Minibinder design against rubrerythrin

Target, rubrerythrin from Syntrophomonadaceae (possibly a single domain): MSSYEVSPQLISKIERIIDHDFEAMSLLAEVSEDIRDPTVRALITDIIGDEYGHVRFFTLLLASVTTIPVKTKMNEEYSVNLEEDNI

Starting binder: SVSEELVRKFEEAYLRIFGRPLTEKYKKILRKLARVDLEAFREFVDFLVSDAEDVARKLRKMIEEGGLEKVFKIIEEAFKKGDKELLKELLQ

Here is the predicted structure of the unmutated complex.
């Protein structure tokens, strides 16, 4: 018996959360452009920072529950190094 | 030019993670975020590009050991009360 399965409905909901977070960040940025008080703009920037955390986490959660591989920017360099004749 | 470089980096990471390209709508959002606070945006992009594999591997292991219910408990605690209602909807 498999210890774990992920439904397409759950995947879709996680993707919707990420979309919702992007929309929220877009509106916050627009509000920031319309407000001239530097204290209020700084507060909006802090709120955007919280949204960054949400997008990061749900993006990684989605990657962890799907078959789509997550690669670093150095992945090709590791492949080349593995083919090297001496280490 | 720095902001466009960061948007390209995000686009590349997004394609790897989701298997589809960013929409123009999302690229416009990313450019707005870069204008608000470029350094915060850089940290956001750099995390996705640099650390994603390690964190995704840890999350996958947690799912295999304790199932999605354990992972959603962690999500609930990370959001405290702010997104609790959204998480309840996901669990239905």
């Amino acid at each position: 018996m498999s210890s774990y399965e992920v439904s397409p409905q759950l995947i879709s909901k996680i993707e919707r959360i990420i979309d919702h977070d992007f929309e929220a960040m877009s509106l916050l940025a627009e509000v920031s452009e319309d407000i001239r008080d530097p204290t209020v703009r700084a507060l909006i920037t802090d709120i955007i920072g919280d949204e960054y955390g949400h997008v990061r986490f749900f993006t990684l959660l989605l990657a962890s529950v799907t078959t789509i591989p997550v690669k670093t920017k150095m992945n090709e360099e590791y492949s080349v190094n593995l083919e090297e004749d001496n280490i | 030019s720095v902001s466009e470089e960061l948007v390209r980096k995000f686009e590349e990471a997004y394609l790897r993670i989701f298997g589809r390209p960013l929409t123009e709508k999302y690229k416009k959002i990313l450019r707005k975020l870069a204008r608000v606070d470029l350094e915060a945006f850089r940290e956001f992009v750099d995390f996705l590009v640099s650390d994603a594999e390690d964190v995704a591997r840890k999350l996958r292991k947690m799912i295999e050991e304790g199932g999605l219910e354990k992972v959603f408990k962690i999500i609930e605690e990370a959001f405290k009360k702010g997104d609790k209602e959204l998480l309840k909807e996901l669990l239905q």

All structures and binding outcomes here are computed predictions, and none was tested by experiment.

1. F79→M, in binder helix 4, was predicted to be harmless relative to the parent (the best design so far, here the starting binder). The phenylalanine had rested against target H54, whereas methionine found no lasting partner and the binder shifted. Binder F72 gained contact with target L61, perhaps offsetting lost contacts with target Y4 and S64. The parent was kept.

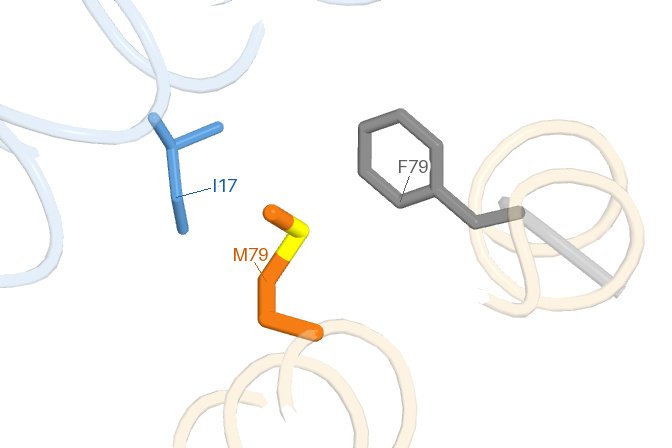
Binder F79→M near target I17, with the old binder overlaid on the new pose, the old side chain gray, the new one orange and target residues blue. Only one of the repeated predictions is pictured each time, with dashes for its possible hydrogen bonds; the text counts only contacts that most of the models share.

2. R16→K, D37→P and F44→L together were a large predicted loss and were dropped. The candidate could not be placed reliably on the target. In the parent, R16 in helix 1 only grazed target P69, loop residue D37 lay against target T45, and F44 in helix 3 met target Y52, V55 and R56. No single swap could be blamed.

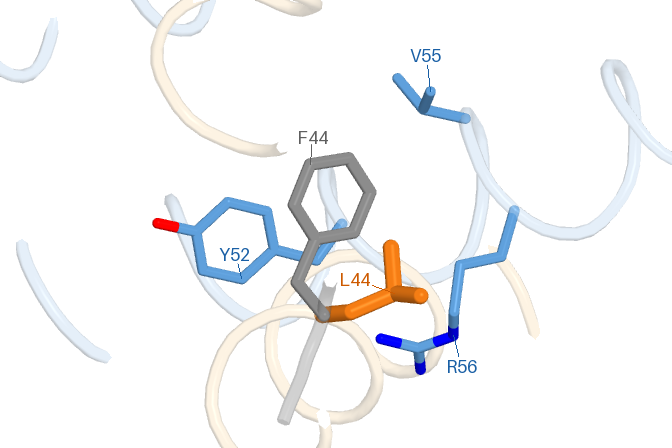
Binder F44→L with target Y52, V55 and R56, the candidate overlaid on the parent's pose.

3. Y26→Q, in helix 2, was predicted to impair binding severely and was discarded. Tyrosine had hydrogen-bonded to target D19 while lying against it and target F22. Glutamine can also donate hydrogen bonds, yet no dependable binding mode emerged, suggesting that the ring's reach and flat surface mattered.

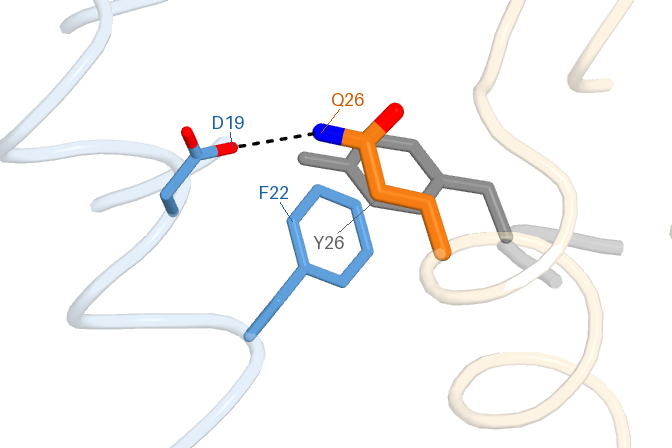
Binder Y26→Q with target D19 and F22.

4. The candidate with I17→V, K32→M and R60→E underperformed badly in silico and was set aside, its placement uncertain. I17 in helix 1 had contacted target T59. K32 in helix 2 had bonded to target S26 and E30, and R60 in helix 3 to the backbone of target S64. Methionine and glutamate could not reproduce those polar links, a plausible but unisolated cause.

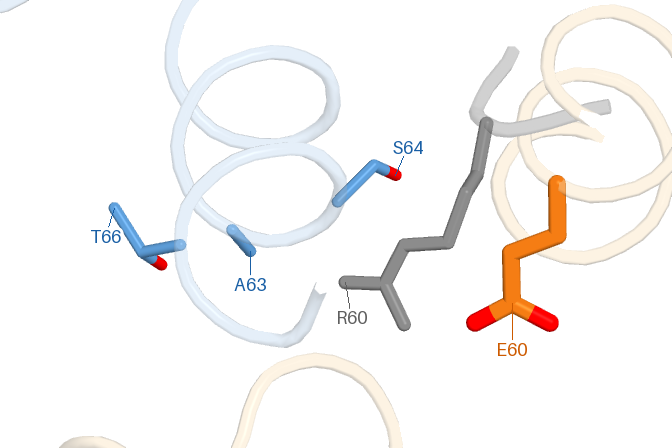
Binder R60→E with target A63, S64 and T66.

5. Combining K32→H, A56→Q and L90→Q was predicted to be very harmful, so the parent stayed. No convincing complex formed. Histidine, shorter and mostly neutral, would probably lose K32's salt bridge to target E30. However, A56 in helix 3 had sat close to target L60, A63 and S64, where glutamine might also fit poorly. L90 in helix 5 had no regular target partner.

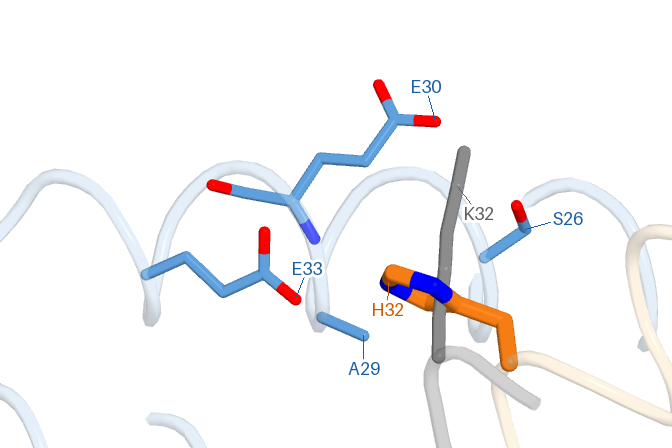
Binder K32→H with target S26, A29, E30 and E33.

6. F44→V alone produced a large predicted loss and was rejected. The model no longer settled on a binding position. Valine was probably too small to span target Y52, V55 and R56 as the ring had, which also cast suspicion on the leucine in candidate 2.

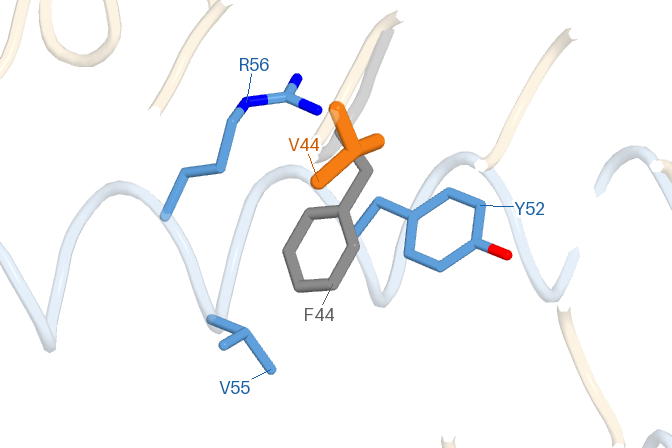
Binder F44→V with target Y52, V55 and R56, the candidate overlaid on the parent's pose.

7. I29→E with A40→K was predicted to impair binding sharply, and neither was retained. Docking became unreliable. I29 in helix 2 had lain against target F22 and S26, and A40 in helix 3 had skimmed target Y52. Either new charge might have been costly to bury, especially a glutamate near target E23.

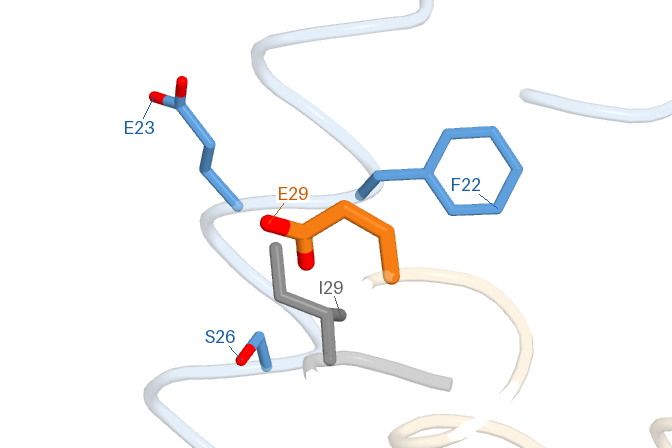
Binder I29→E with target F22, E23 and S26.

8. A56→V was predicted to improve binding, and this candidate became the parent. Where alanine had only brushed the target, valine sat firmly against target L60 and S64, probably filling a gap with nonpolar bulk. Elsewhere, binder K84 gained a salt bridge to target D50, while binder R60 lost its backbone hydrogen bond to target S64.

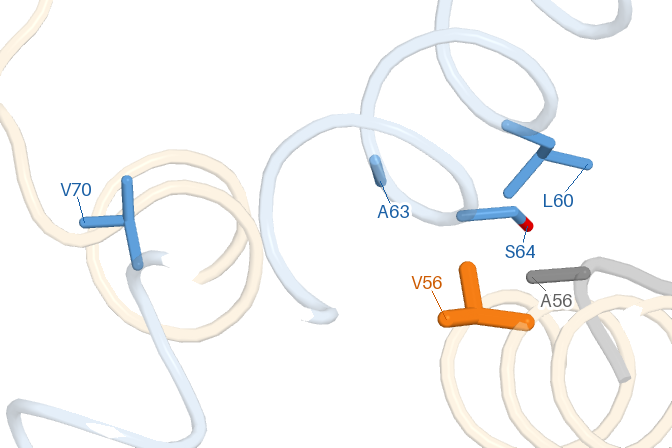
Binder A56→V with target L60, A63, S64 and V70.

9. K84→H, in helix 5, made no appreciable predicted difference and was not adopted. Histidine gave up the salt bridge to target D50 without finding another partner, and binder L68 lost touch with target Y4. Both contacts appeared dispensable.

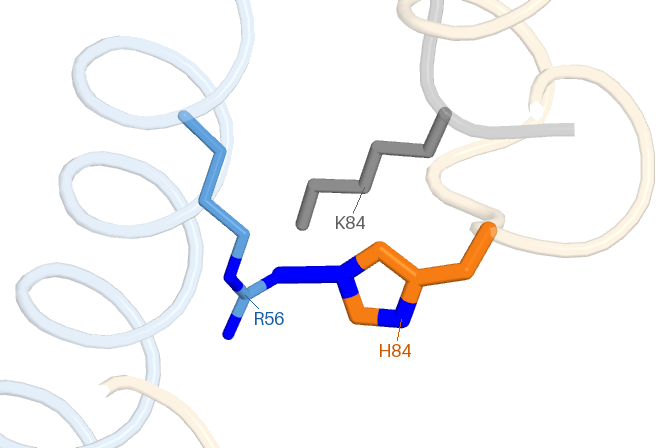
Binder K84→H near target R56, the old binder overlaid on the new pose.

10. With L33→V in helix 2, the candidate outperformed the parent in silico and replaced it. Valine kept leucine's contacts with target M25 and Y52 but not I48. Binder F41 now reached target Y52 and binder F79 reached target F58, so the shorter side chain may have let the surfaces settle together.

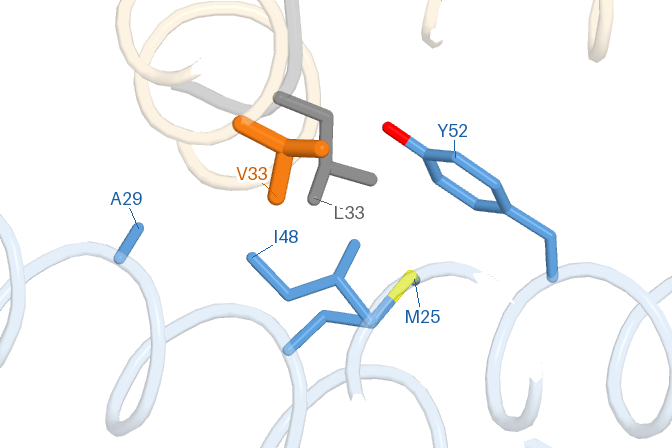
Binder L33→V with target M25, A29, I48 and Y52.

11. D37→L was predicted to be strongly harmful and was abandoned, with no trustworthy arrangement of the two chains. Aspartate had touched target T45 from the loop before helix 3, a contact too modest to explain the result. It may have stabilized the start of that helix, which neither leucine nor the earlier proline could do in the same way.

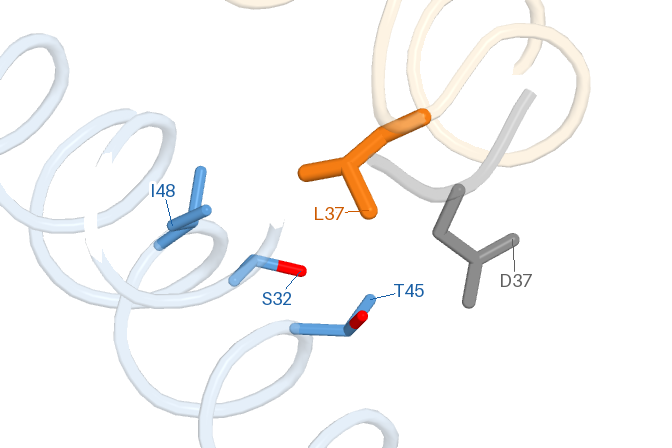
Binder D37→L with target S32, T45 and I48.

12. K25→F, in helix 2, underperformed by a wide margin in silico and was not kept. Lysine had formed salt bridges with target D19 and E23. With phenylalanine the binder's position was unresolved, probably because an uncharged ring could not satisfy this acidic patch.

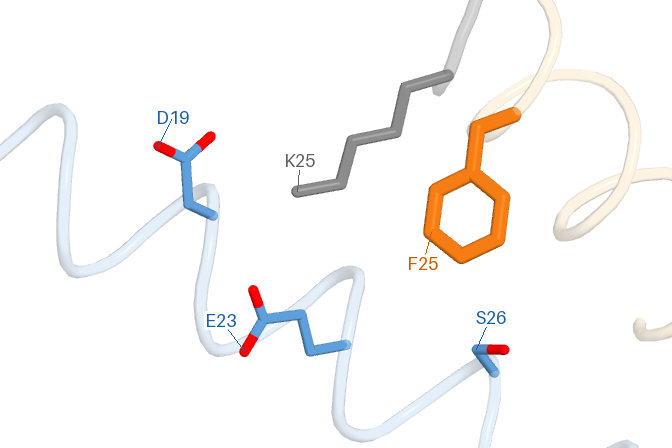
Binder K25→F with target D19, E23 and S26.

13. L30→Q, F41→S and F79→K jointly gave a predicted gain and were carried forward. Q30 in helix 2 traded leucine's contact with target F22 for a hydrogen bond to target Y52. S41 in helix 3 stayed against that tyrosine and also hydrogen-bonded to it, while K79 gave up target F58. As the binder repositioned, its A40 and F47 gained contact with target Y52 and L60, respectively. Polar partners may suit the tyrosine's hydroxyl, but no swap was isolated.

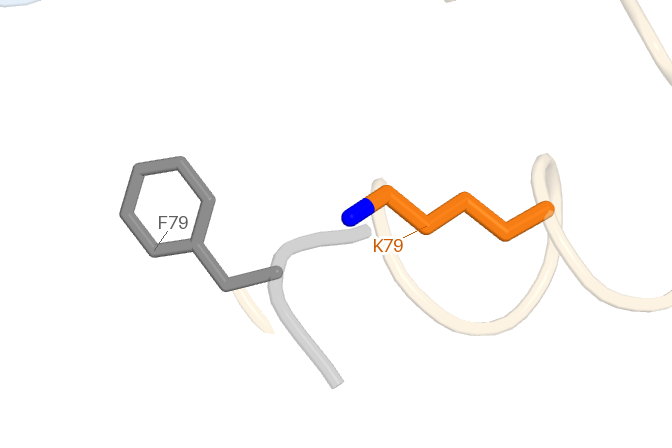
Binder F79→K, the old binder overlaid on the new pose, with no target residue close enough to draw.

14. K84→V was predicted to be harmless, and the parent stood. Lysine had already lost its target partner, and valine merely grazed target R56. Binder R60 gained a hydrogen bond to target T67 as binder L59 left target S64. Position 84 again seemed peripheral.

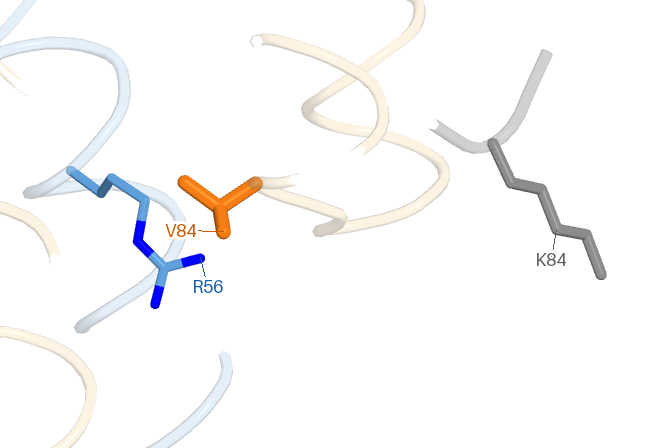
Binder K84→V with target R56, the old binder overlaid on the new pose.

15. S41→W, G66→L and L91→T amounted to a large predicted loss and were discarded. Tryptophan still touched target Y52 but lacked serine's hydrogen bond. Since phenylalanine had been tolerated here, the contacts did not fully explain the drop. Loop position 66 and helix 5 position 91 stayed clear of the target, though losing a flexible glycine or a nonpolar leucine could have disturbed the fold.

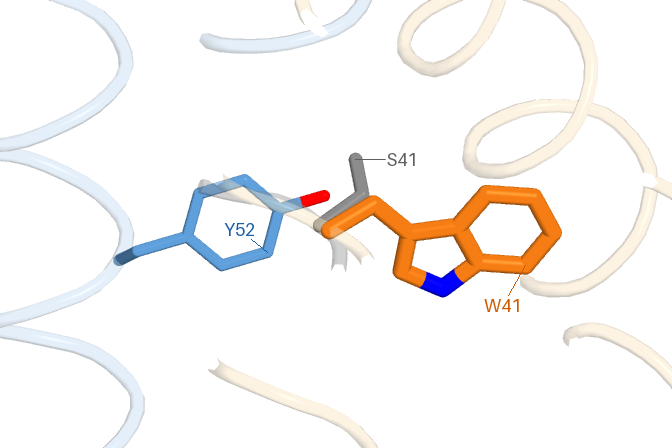
Binder S41→W with target Y52, the old binder overlaid on the new pose.

16. The pair I17→L and L48→F was predicted to be helpful and passed into the parent. L17 remained marginal, brushing target T67 as well as A63. In helix 3, L48 had made no consistent target contact, whereas F48 reached target R56, T59 and L60. That added surface was the likelier cause, though untested alone. Binder Q30 lost its hydrogen bond to target Y52, and binder F10 left target F22.

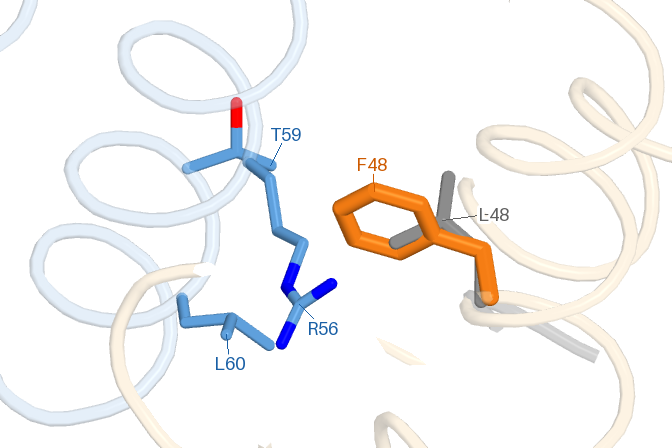
Binder L48→F with target R56, T59 and L60.

17. A40→R, K88→E and L90→I were predicted to impair binding greatly and went no further. Arginine exchanged alanine's contact with target Y52 for target T45 and a salt bridge to target D46. The binder moved, and its Y26 lost both target I18 and a backbone hydrogen bond to target D19. Neither helix 5 replacement engaged the target. The long arginine may have displaced the binder, though the other swaps could have contributed.

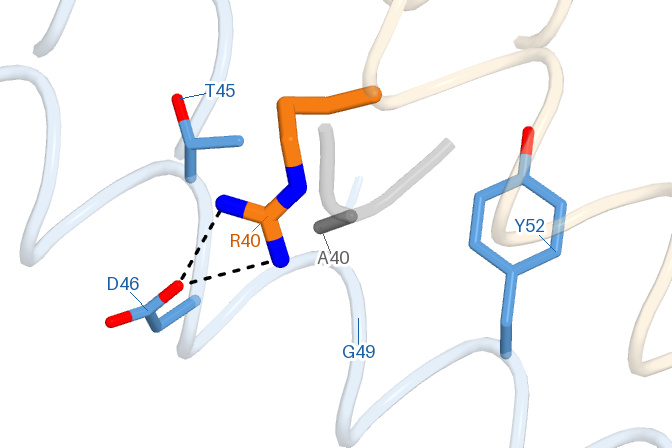
Binder A40→R with target T45, D46, G49 and Y52.

18. E64→K, in helix 3, was neutral in silico and was not taken up. Both side chains only skimmed target Y4, so the charge reversal probably faced solvent.

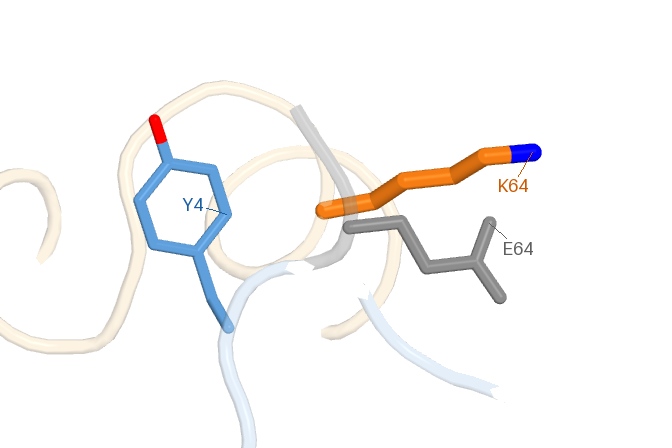
Binder E64→K with target Y4.

Candidate 16 was the best overall, with a confidently modelled interface and a large predicted gain over the start. It carried I17→L, L30→Q, L33→V, F41→S, L48→F, A56→V and F79→K.

Final binder: SVSEELVRKFEEAYLRLFGRPLTEKYKKIQRKVARVDLEASREFVDFFVSDAEDVVRKLRKMIEEGGLEKVFKIIEEAKKKGDKELLKELLQ

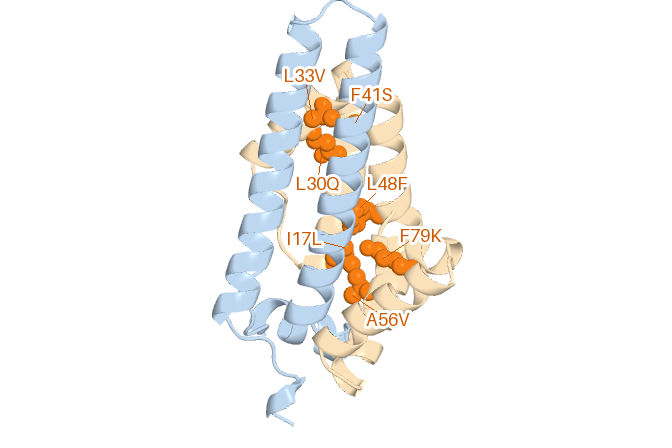
The final complex, with the target pale blue, the binder pale orange and side chains that differ from the start as orange spheres.

The predictions favored an interface carried mainly by binder helices 2 and 3. In helix 2, they favored a positive charge at 25 for target D19 and E23, and tyrosine at 26 for target D19 and F22. Compact valine at 33 suited target M25 and Y52. With less direct support, they also favored nonpolar I29 against target F22 and lysine at 32 for target S26 and E30.

In helix 3, the predictions favored phenylalanine at 44 over target Y52, V55 and R56, and valine at 56 against target L60. Phenylalanine at 48 and small residues at 40 and 41 beside target Y52 also looked suitable, though these were judged only in combined swaps. Binder positions 64, 79 and 84 tolerated change.

The predictions argued against shrinking the aromatic rings at 26 and 44, removing the charge at 25, or replacing the loop aspartate at 37. Long charged residues at 40 appeared only in candidates with large predicted losses, even when one made a new salt bridge.